# Side-chain mutations in a minibinder for a carboxyltransferase domain

The target is a carboxyltransferase domain-containing protein from Parvularculaceae.

Target sequence: MTAIAEILKPGLMTTIQDLGRPGLRHQGVPLSGAADPVSFALANAAIGNKATAAGLECTLKGPSLRFKASGSFALGGADMKAHLNGNALQLYTPYDAQADDELVLGAAQTGARGYIVFQGGLQGDDFLGSASTYLPAKLGGINGRMLAAGDTLISAGMRPAARRDIPTTLCPVIAHDFFLRALPGPESAQLGATELARFFSCGWTAGRRADRMGLQLEGAQLKVLDAPPMASSPVFPGTVQCPAAGEPFLLLYDAQTVGGYPRIAQVIAADLPLTGQIRPGDRIWFQEVSADAACEIAAQKASFYGDLLPFGFFR

Starting binder sequence: MREKLDKLSKRFPEPMDSYKDLLLEYYERAKEKGDEEKVKMFEEIGDKIEELLEKYEENYKKR

A model of the two together, with the target as the first chain:
């Protein structure tokens, strides 16, 4: 077992994540994994890891750590102003560290989640084939919790591959305004035409208590038509639910797999990675697209990234 | 506004994938309604996106 680094300061919320546990939602198991899986996979590619290699997801303010051995690493996602021994680092660029080097991340100015990936990947507690941390059930990562000072990161020993060049043409914009394409949801009729049009035409602000479960969309209070209570129905990352109070909620990667509120919209697969970068106070704008358009957009994005991302990444 | 977004989309097709048509649509709606505050807001968003992409490209060229 090879120690990579020791956590000096954990930041606000730092967890071990990989690409999660697909295909188990019918058993009540959320996907989990990196909330911005595109940025995560690109960072892994930059350092020669498989996209599935576990790394650190750092929320809003990142950690500081001291290396225990020589190793290579890269950064991705939100720019957290990383410095190695006081020297500023760039995203998606491989760097070599020596034992006792200190890597320090600060606060992001835009975007919610930054990533630190290490050549060889990180070891974490396995739950159903994934090392991803699922905080609500205290599973995965290191005892199912956030990292703390004194924690040691251990190499998974994964075999390195060729490093990939990651030009800016591959990276989504991470700003304070997010434009997301979405389908009307199965219960969108419970809003009526006027209110549904309001949802797709006004700006929304991410609520203060955004987390990996989801975020409240603050803004217009939508009028929901009276309807009998729903039975629990499937929900997914990117589902927008709207309770009777008219305050929509956007579900993310740790969200439960069923819910009892009207599903008024679904963010398309191509735009889901952007939802992982929305922070409290950011503004969100929606555009309605057809199912055919959503499929075309997903296919174009998959073709654009090619083998940098796993097959079926935007499905 | 359209000219700026068209130029950015040619240089940065993936980064601009979700922004070009949506931002332009919201901007044009605000102009048609005479909502000068929103017009200014969307112009600022476009300017910020341009600034970020140019910074990303400058950093990439240094690698």
């Amino acid at each position: 077992m090879t120690a990579i680094a020791e956590i000096l300061k954990p930041g606000l919320m730092t967890t071990i994540q990989d690409l999660g546990r697909p295909g188990l939602r019918h058993q009540g198991v959320p996907l989990s994994g990196a909330a911005d899986p595109v940025s995560f996979a690109l960072a892994n590619a930059a350092i020669g890891n498989k996209a599935t290699a576990a790394g650190l997801e750092c929320t809003l303010k990142g950690p500081s750590l001291r290396f225990k051995a020589s190793g290579s690493f890269a950064l991705g996602g939100a720019d957290m102003k990383a410095h190695l021994n006081g020297n500023a680092l760039q995203l998606y660029t491989p760097y070599d560290a020596q034992a006792d080097d200190e890597l320090v991340l600060g606060a992001a100015q835009t975007g919610a989640r930054g990533y630190i990936v290490f050549q060889g990947g990180l070891q974490g507690d396995d739950f159903l084939g994934s090392a991803s941390t699922y905080l609500p059930a205290k599973l995965g990562g290191i005892n199912g919790r956030m990292l703390a000072a004194g924690d040691t990161l251990i190499s998974a020993g994964m075999r390195p591959a060729a490093r990939r060049d990651i030009p800016t043409t591959l990276c989504p914009v991470i700003a304070h305004d997010f434009f997301l394409r979405a389908l009307p949801g199965p219960e969108s009729a419970q809003l009526g035409a006027t209110e549904l049009a309001r949802f797709f035409s006004c700006g929304w602000t991410a609520g203060r208590r955004a987390d990996r479960m989801g975020l409240q969309l603050e803004g217009a209070q939508l009028k929901v038509l009276d309807a009998p209570p729903m039975a629990s129905s499937p929900v997914f990352p990117g589902t927008v639910q709207c309770p009777a109070a008219g305050e929509p909620f956007l579900l993310l990667y740790d969200a439960q797999t069923v819910g009892g509120y009207p599903r008024i919209a679904q963010v398309i697969a191509a735009d889901l990675p952007l939802t992982g970068q929305i922070r409290p106070g950011d503004r969100i704008w929606f555009q309605e697209v057809s199912a055919d358009a959503a499929c075309e957009i997903a296919a174009q994005k998959a073709s654009f990234y090619g083998d940098l991302l796993p097959f079926g990444f935007f499905r | 506004m359209r000219e700026k977004l068209d130029k950015l989309s040619k240089r940065f097709p993936e980064p601009m994938d979700s922004y070009k048509d949506l931002l332009l649509e919201y901007y044009e709606r605000a102009k048609e309604k005479g909502d000068e505050e929103k017009v200014k807001m969307f112009e600022e968003i476009g300017d910020k996106i341009e600034e970020l992409l140019e910074k990303y490209e400058e950093n990439y060229k240094k690698r």

All structures here are computed, and every statement about binding is a prediction from a modeled interface rather than a measurement.

## Mutant 1: Tyr26 to Met

The starting binder is the current lead. It has no reliable placement on the target, so its Tyr26, in helix 2, has no assignable partners. Once Tyr26 to Met is introduced, the predicted interaction weakens. The mutant's placement is also uncertain, leaving the cost of removing the aromatic ring unexplained.

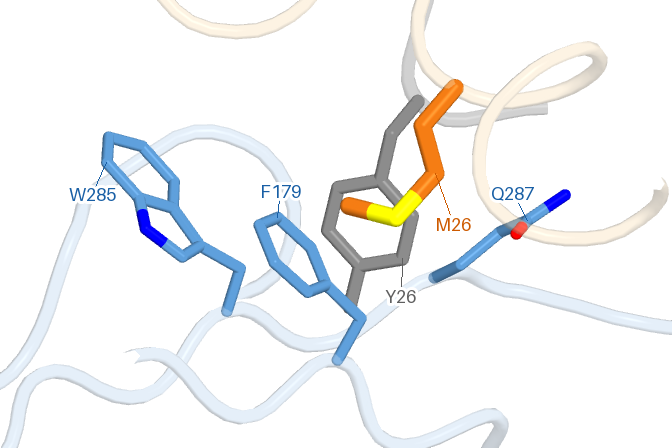
Tyr26 to Met, with the old binder overlaid on the new pose, shows the old side chain in gray, the new in orange, and target Phe179, Trp285 and Gln287 in blue. Only one of the repeated predictions is pictured each time, with dashes for its possible hydrogen bonds; only those that persist from model to model count as bonds in the text.

## Mutant 2: Leu22 to Gln and Glu57 to Gln

Binder Leu22 lies in helix 2 and Glu57 in helix 3, both without known contacts. After both become Gln, the modeled interface is plausibly less stable. No dependable binding mode emerges to show which mutation is responsible.

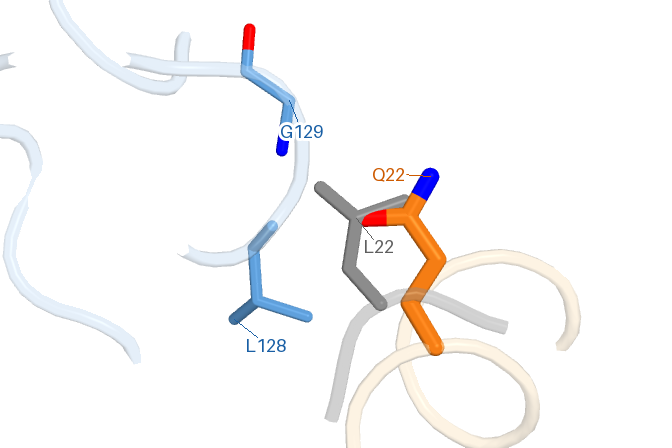
Leu22 to Gln is shown with target Leu128 and Gly129, the old binder overlaid on the new pose.

## Mutant 3: Phe12 to Leu

Phe12 sits in a binder loop, its partners undefined. Under Phe12 to Leu, the interface is expected to become weaker. Leucine is hydrophobic but lacks the ring, and the docking is too uncertain to show why that matters.

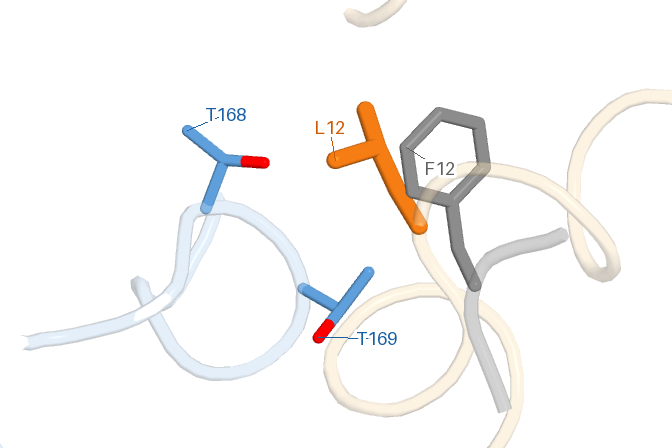
Phe12 to Leu is shown with target Thr168 and Thr169.

## Mutant 4: Leu52 to Ala and Lys62 to Asp

These mutations shorten a hydrophobic side chain and reverse a charge in binder helix 3, where contacts are unassigned. Once they are introduced, the predicted interaction weakens. The binder's position remains unresolved, as does the cause.

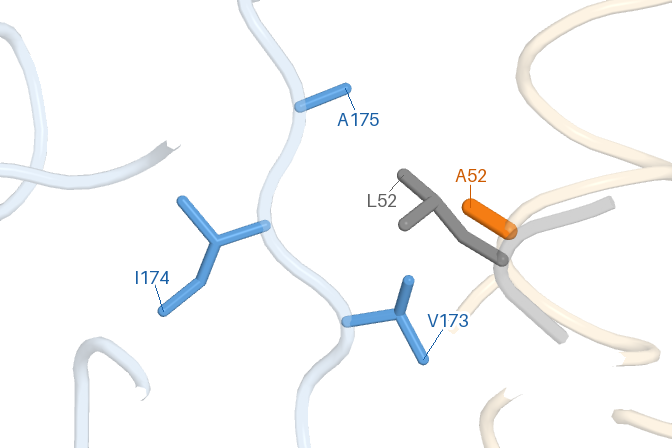
Leu52 to Ala is shown with target Val173, Ile174 and Ala175.

## Mutant 5: Asn59 to Leu and Arg63 to Val

Binder Asn59, in helix 3, and Arg63, in the terminal loop, are polar residues without established partners. After both become hydrophobic, the modeled interface is plausibly less stable. There are no trustworthy contacts to interpret, and the starting binder remains the current lead.

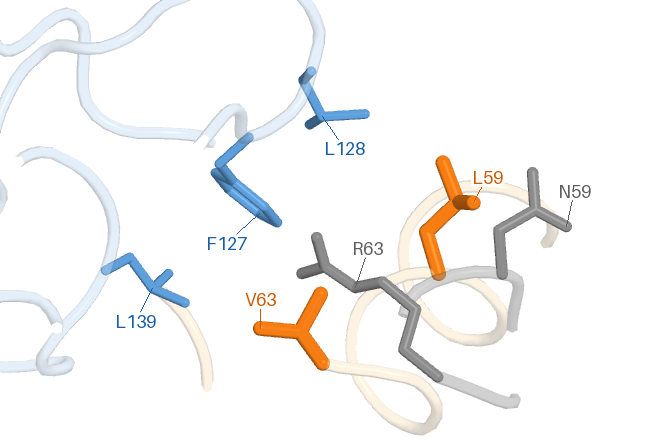
Asn59 to Leu and Arg63 to Val are shown with target Phe127, Leu128 and Leu139, the old binder overlaid on the new pose.

## Mutant 6: Leu22 to Ile

Binder Leu22, with no assignable contacts, is exchanged for its isomer. Under Leu22 to Ile, the interface is expected to become much stronger. The binder now takes a well-defined position, with Ile22 resting against target Phe179, Leu180, Arg181 and Gln287. Isoleucine is similarly hydrophobic but branches nearer the backbone, so its shape probably suits this target strand better. This mutant becomes the current lead.

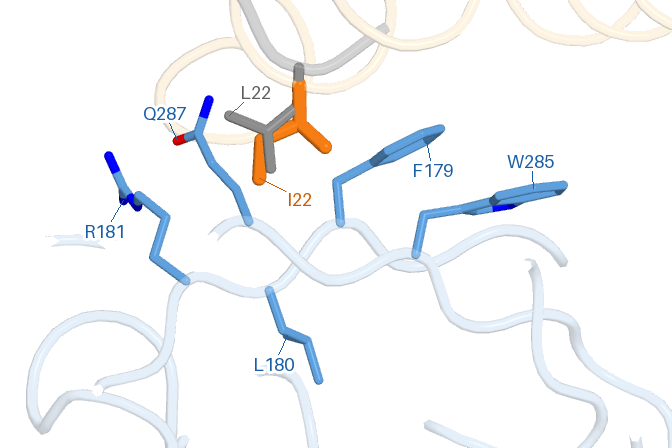
Leu22 to Ile is shown with target Phe179, Leu180, Arg181, Trp285 and Gln287.

## Mutant 7: Ile22 to Ala and Glu25 to Gln

In binder helix 2, Ile22 covers the patch around target Phe179, and Glu25 hydrogen-bonds to target Gln287. Once Ala22 and Gln25 are introduced, the predicted interaction strengthens.

Ala22 still meets target Phe179 and Gln287, while Gln25 only grazes the latter. Binder Tyr26 reaches target Phe179, although binder Ser18 loses its hydrogen bond to that residue's backbone. Binder Asp17 gains a backbone hydrogen bond to target Arg181 and no longer lies near the like-charged target Asp271. A smaller residue 22 may let the helix settle more favorably, but neither mutation is tested alone. Both carry forward.

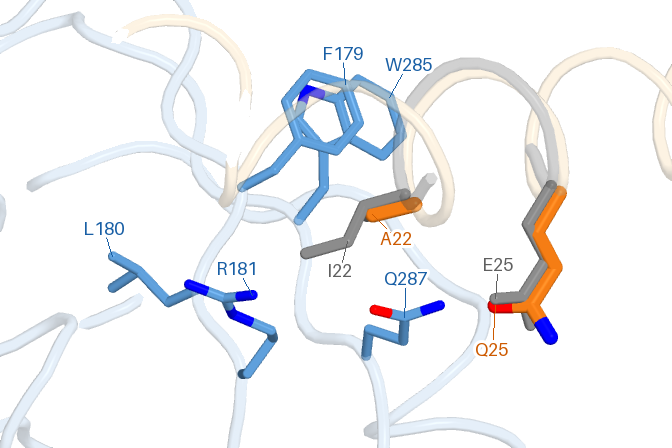
Ile22 to Ala and Glu25 to Gln are shown with target Phe179, Leu180, Arg181, Trp285 and Gln287.

## Mutant 8: Pro15 to Trp and Tyr19 to Ile

In binder helix 2, Pro15 touches target Thr169 and Val173, while Tyr19 contacts target Val173 and Phe179 and hydrogen-bonds to the backbone of target Asp177. After the two mutations, the modeled interface is plausibly more stable.

Trp15 keeps proline's contacts and adds hydrogen bonds to the target backbone at Thr169 and Cys171, whereas Ile19 retains only target Phe179. Among other shifts, binder Ser18 regains its hydrogen bond and binder Ile45 meets target Trp285. Tryptophan can donate hydrogen bonds where proline cannot, which may contribute to the pair's advantage. Both mutations join the current lead.

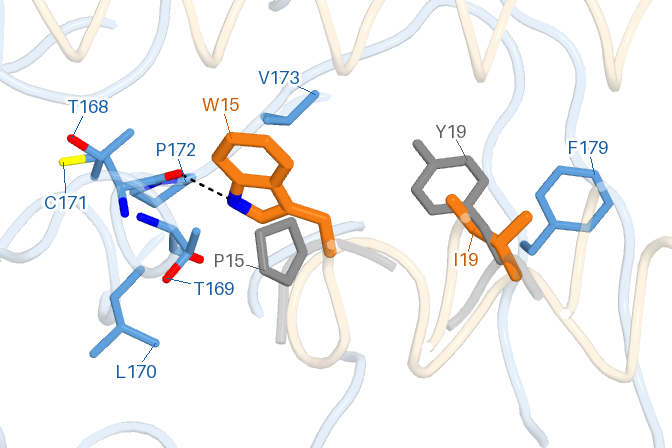
Pro15 to Trp and Tyr19 to Ile are shown with target Thr168 through Val173 and Phe179.

## Mutant 9: Tyr56 to Gln and Tyr60 to Lys

In binder helix 3, Tyr56 touches target Val173, and Tyr60 lies against target Leu91, Tyr92, Thr168, Cys171 and Pro172. They hydrogen-bond to the target backbone at Ile174 and Pro172, respectively. Under these mutations, the interface is expected to become weaker.

Gln56 contacts target Thr168 and Val173, and Lys60 only Thr168. Both hydrogen bonds disappear, as do those from binder Arg63 to the target backbone. Flexible polar chains probably fill this surface less well than rings.

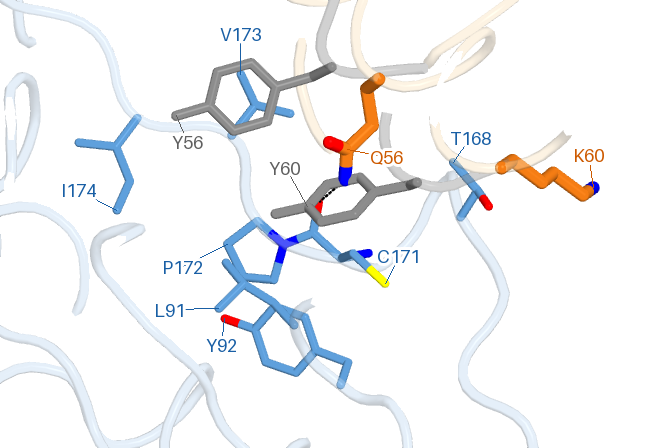
Tyr56 to Gln and Tyr60 to Lys are shown with target Leu91, Tyr92, Thr168 and Cys171 through Ile174.

## Mutant 10: Ile19 to Trp and Tyr60 to Trp

Binder Ile19 touches target Phe179, while binder Tyr60 spans the target loops bearing Tyr92 and Pro172. Once both become Trp, the predicted interaction weakens sharply.

Trp19 adds contact with target Ala175, but Trp60 keeps only target Thr168 and Cys171 and lacks tyrosine's hydrogen bond. Binder Trp15 also loses hold of target Thr169. The larger rings may displace neighboring interactions.

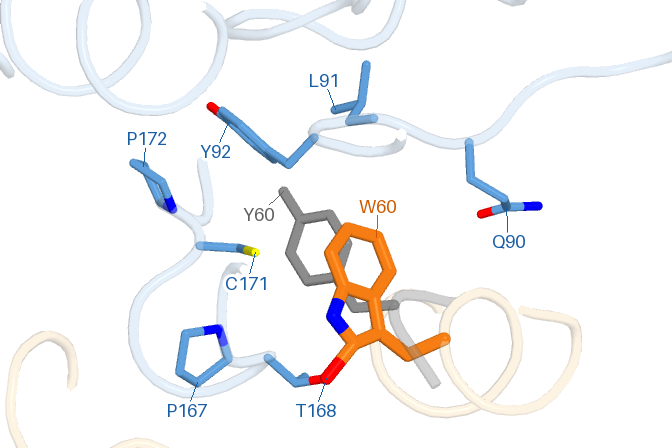
Tyr60 to Trp is shown with target Gln90, Leu91, Tyr92, Pro167, Thr168, Cys171 and Pro172.

## Mutant 11: Trp15 to His and Ala22 to Ser

Binder Trp15 bonds to the target backbone at Thr169 and Cys171, and binder Ala22 rests on target Phe179 and Gln287. After these mutations, the modeled interface is plausibly far less stable.

The binder docks differently: His15 bonds to the backbone of target Ala137 and Lys138, and Ser22 merely brushes target Gly28, Thr257 and Val258. Reduced hydrophobicity at these positions may make the original site less favorable.

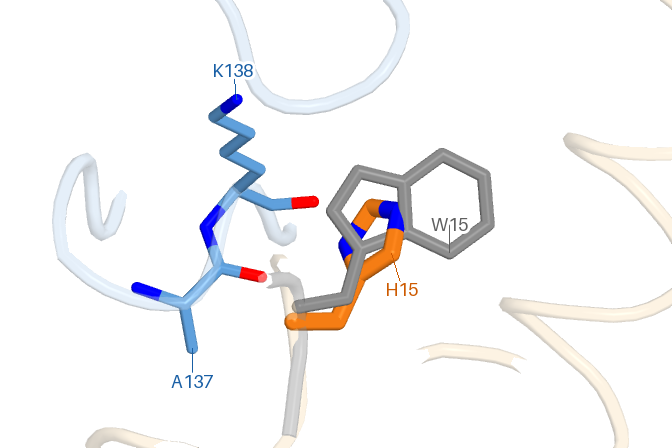
Trp15 to His is shown with target Ala137 and Lys138, the old binder overlaid on the new pose.

## Mutant 12: Arg29 to Pro

Arg29, in binder helix 2, hydrogen-bonds to the backbone of target Phe200 and touches target Ser201. Under Arg29 to Pro, the interface is expected to become much weaker.

Pro29 makes no lasting contact, and binder Tyr26 stops packing against target Phe286. New hydrogen bonds from binder Gln25 do not compensate. Besides removing arginine's reach, proline probably distorts the helix because it lacks a backbone NH.

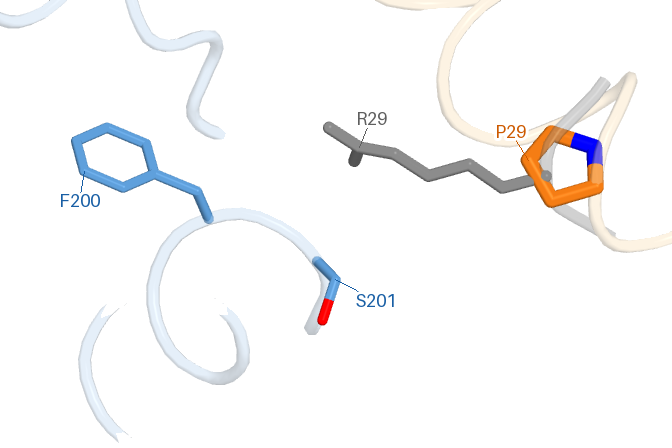
Arg29 to Pro is shown with target Phe200 and Ser201.

## Mutant 13: Asp17 to Val and Phe42 to Val

Asp17, in binder helix 2, forms a salt bridge and a backbone hydrogen bond with target Arg181 and touches target Phe304. Phe42, in binder helix 3, leans on target Trp285. Once both become Val, the predicted interaction weakens greatly. The binder can no longer be placed reliably, perhaps because a charge pair and an aromatic contact are removed together.

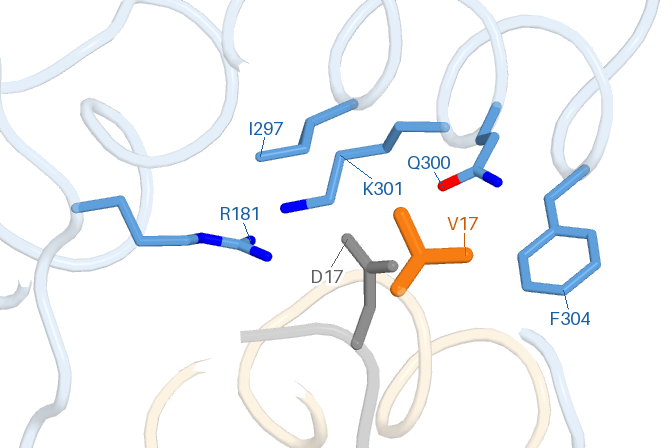
Asp17 to Val is shown with target Arg181, Ile297, Gln300, Lys301 and Phe304.

## Mutant 14: Trp15 to Met and Asp17 to Leu

Binder Trp15 hydrogen-bonds to target Thr169 and Cys171, and binder Asp17 pairs with target Arg181. After these mutations, the modeled interface is plausibly far less stable.

Met15 touches only target Val173. Leu17 keeps the backbone hydrogen bond to target Arg181 and contacts target Gln300, Lys301 and Phe304, but cannot form the salt bridge. Added nonpolar contact seems a poor substitute for the lost polar interactions.

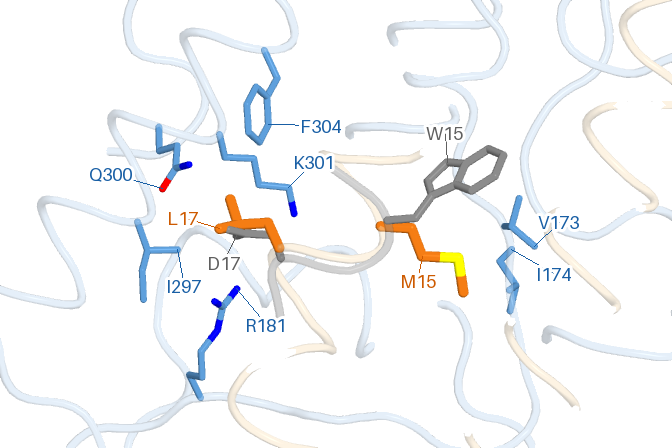
Trp15 to Met and Asp17 to Leu are shown with target residues including Val173, Arg181, Gln300, Lys301 and Phe304.

## Mutant 15: Asp21 to Leu and Gln25 to Ser

Asp21 and Gln25, in binder helix 2, both skim target Gln287. Under these mutations, the interface is expected to become much weaker. The mutant has no dependable placement, a result that the light original contacts do not explain.

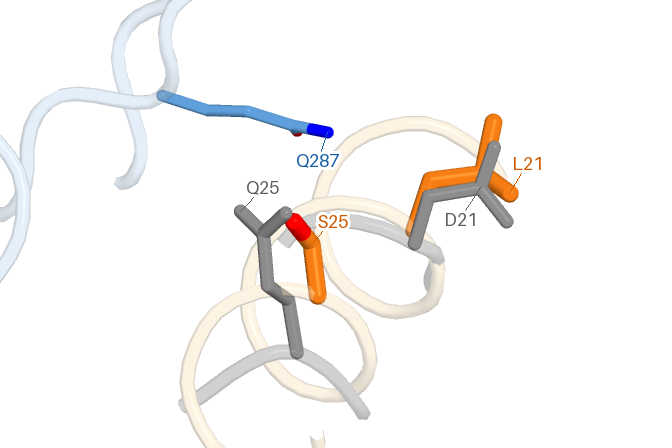
Asp21 to Leu and Gln25 to Ser are shown with target Gln287.

## The final lead and what the target favors

Mutant 8 is the best design overall, with predicted binding far stronger than that of the start. It carries Pro15 to Trp, Tyr19 to Ile, Leu22 to Ala and Glu25 to Gln.

Final binder sequence: MREKLDKLSKRFPEWMDSIKDALLQYYERAKEKGDEEKVKMFEEIGDKIEELLEKYEENYKKR

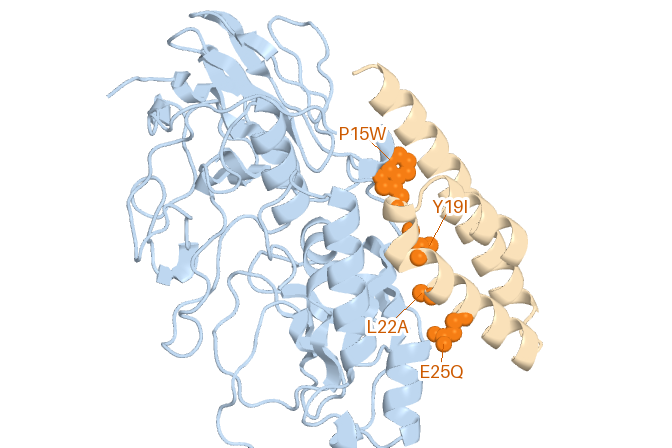
The final complex shows the target in pale blue, the binder in pale orange, and the side chains that differ from the start as orange spheres.

The predictions favor a hydrophobic binder face: Ile19, Ala22 and Leu23 against target Phe179; Met41, Phe42 and Ile45 against target Trp285; and Leu52, Leu53 and Tyr56 against target Val173. Binder position 22 appears to suit a compact nonpolar residue, Ala or Ile rather than Leu.

Around that face, they favor binder side chains that hydrogen-bond to the target backbone, notably Trp15, Arg29, Tyr56 and Tyr60, along with an acidic residue 17 opposite target Arg181. Most of these preferences are inferred from paired mutations, so individual contributions remain uncertain.

The modeled results argue against proline at binder position 29, tryptophan at both 19 and 60, polar residues at 22, and trading hydrogen bonds or the salt bridge for nonpolar contact alone. They also favor keeping the binder's Asp21 and Gln25, however lightly these touch the target.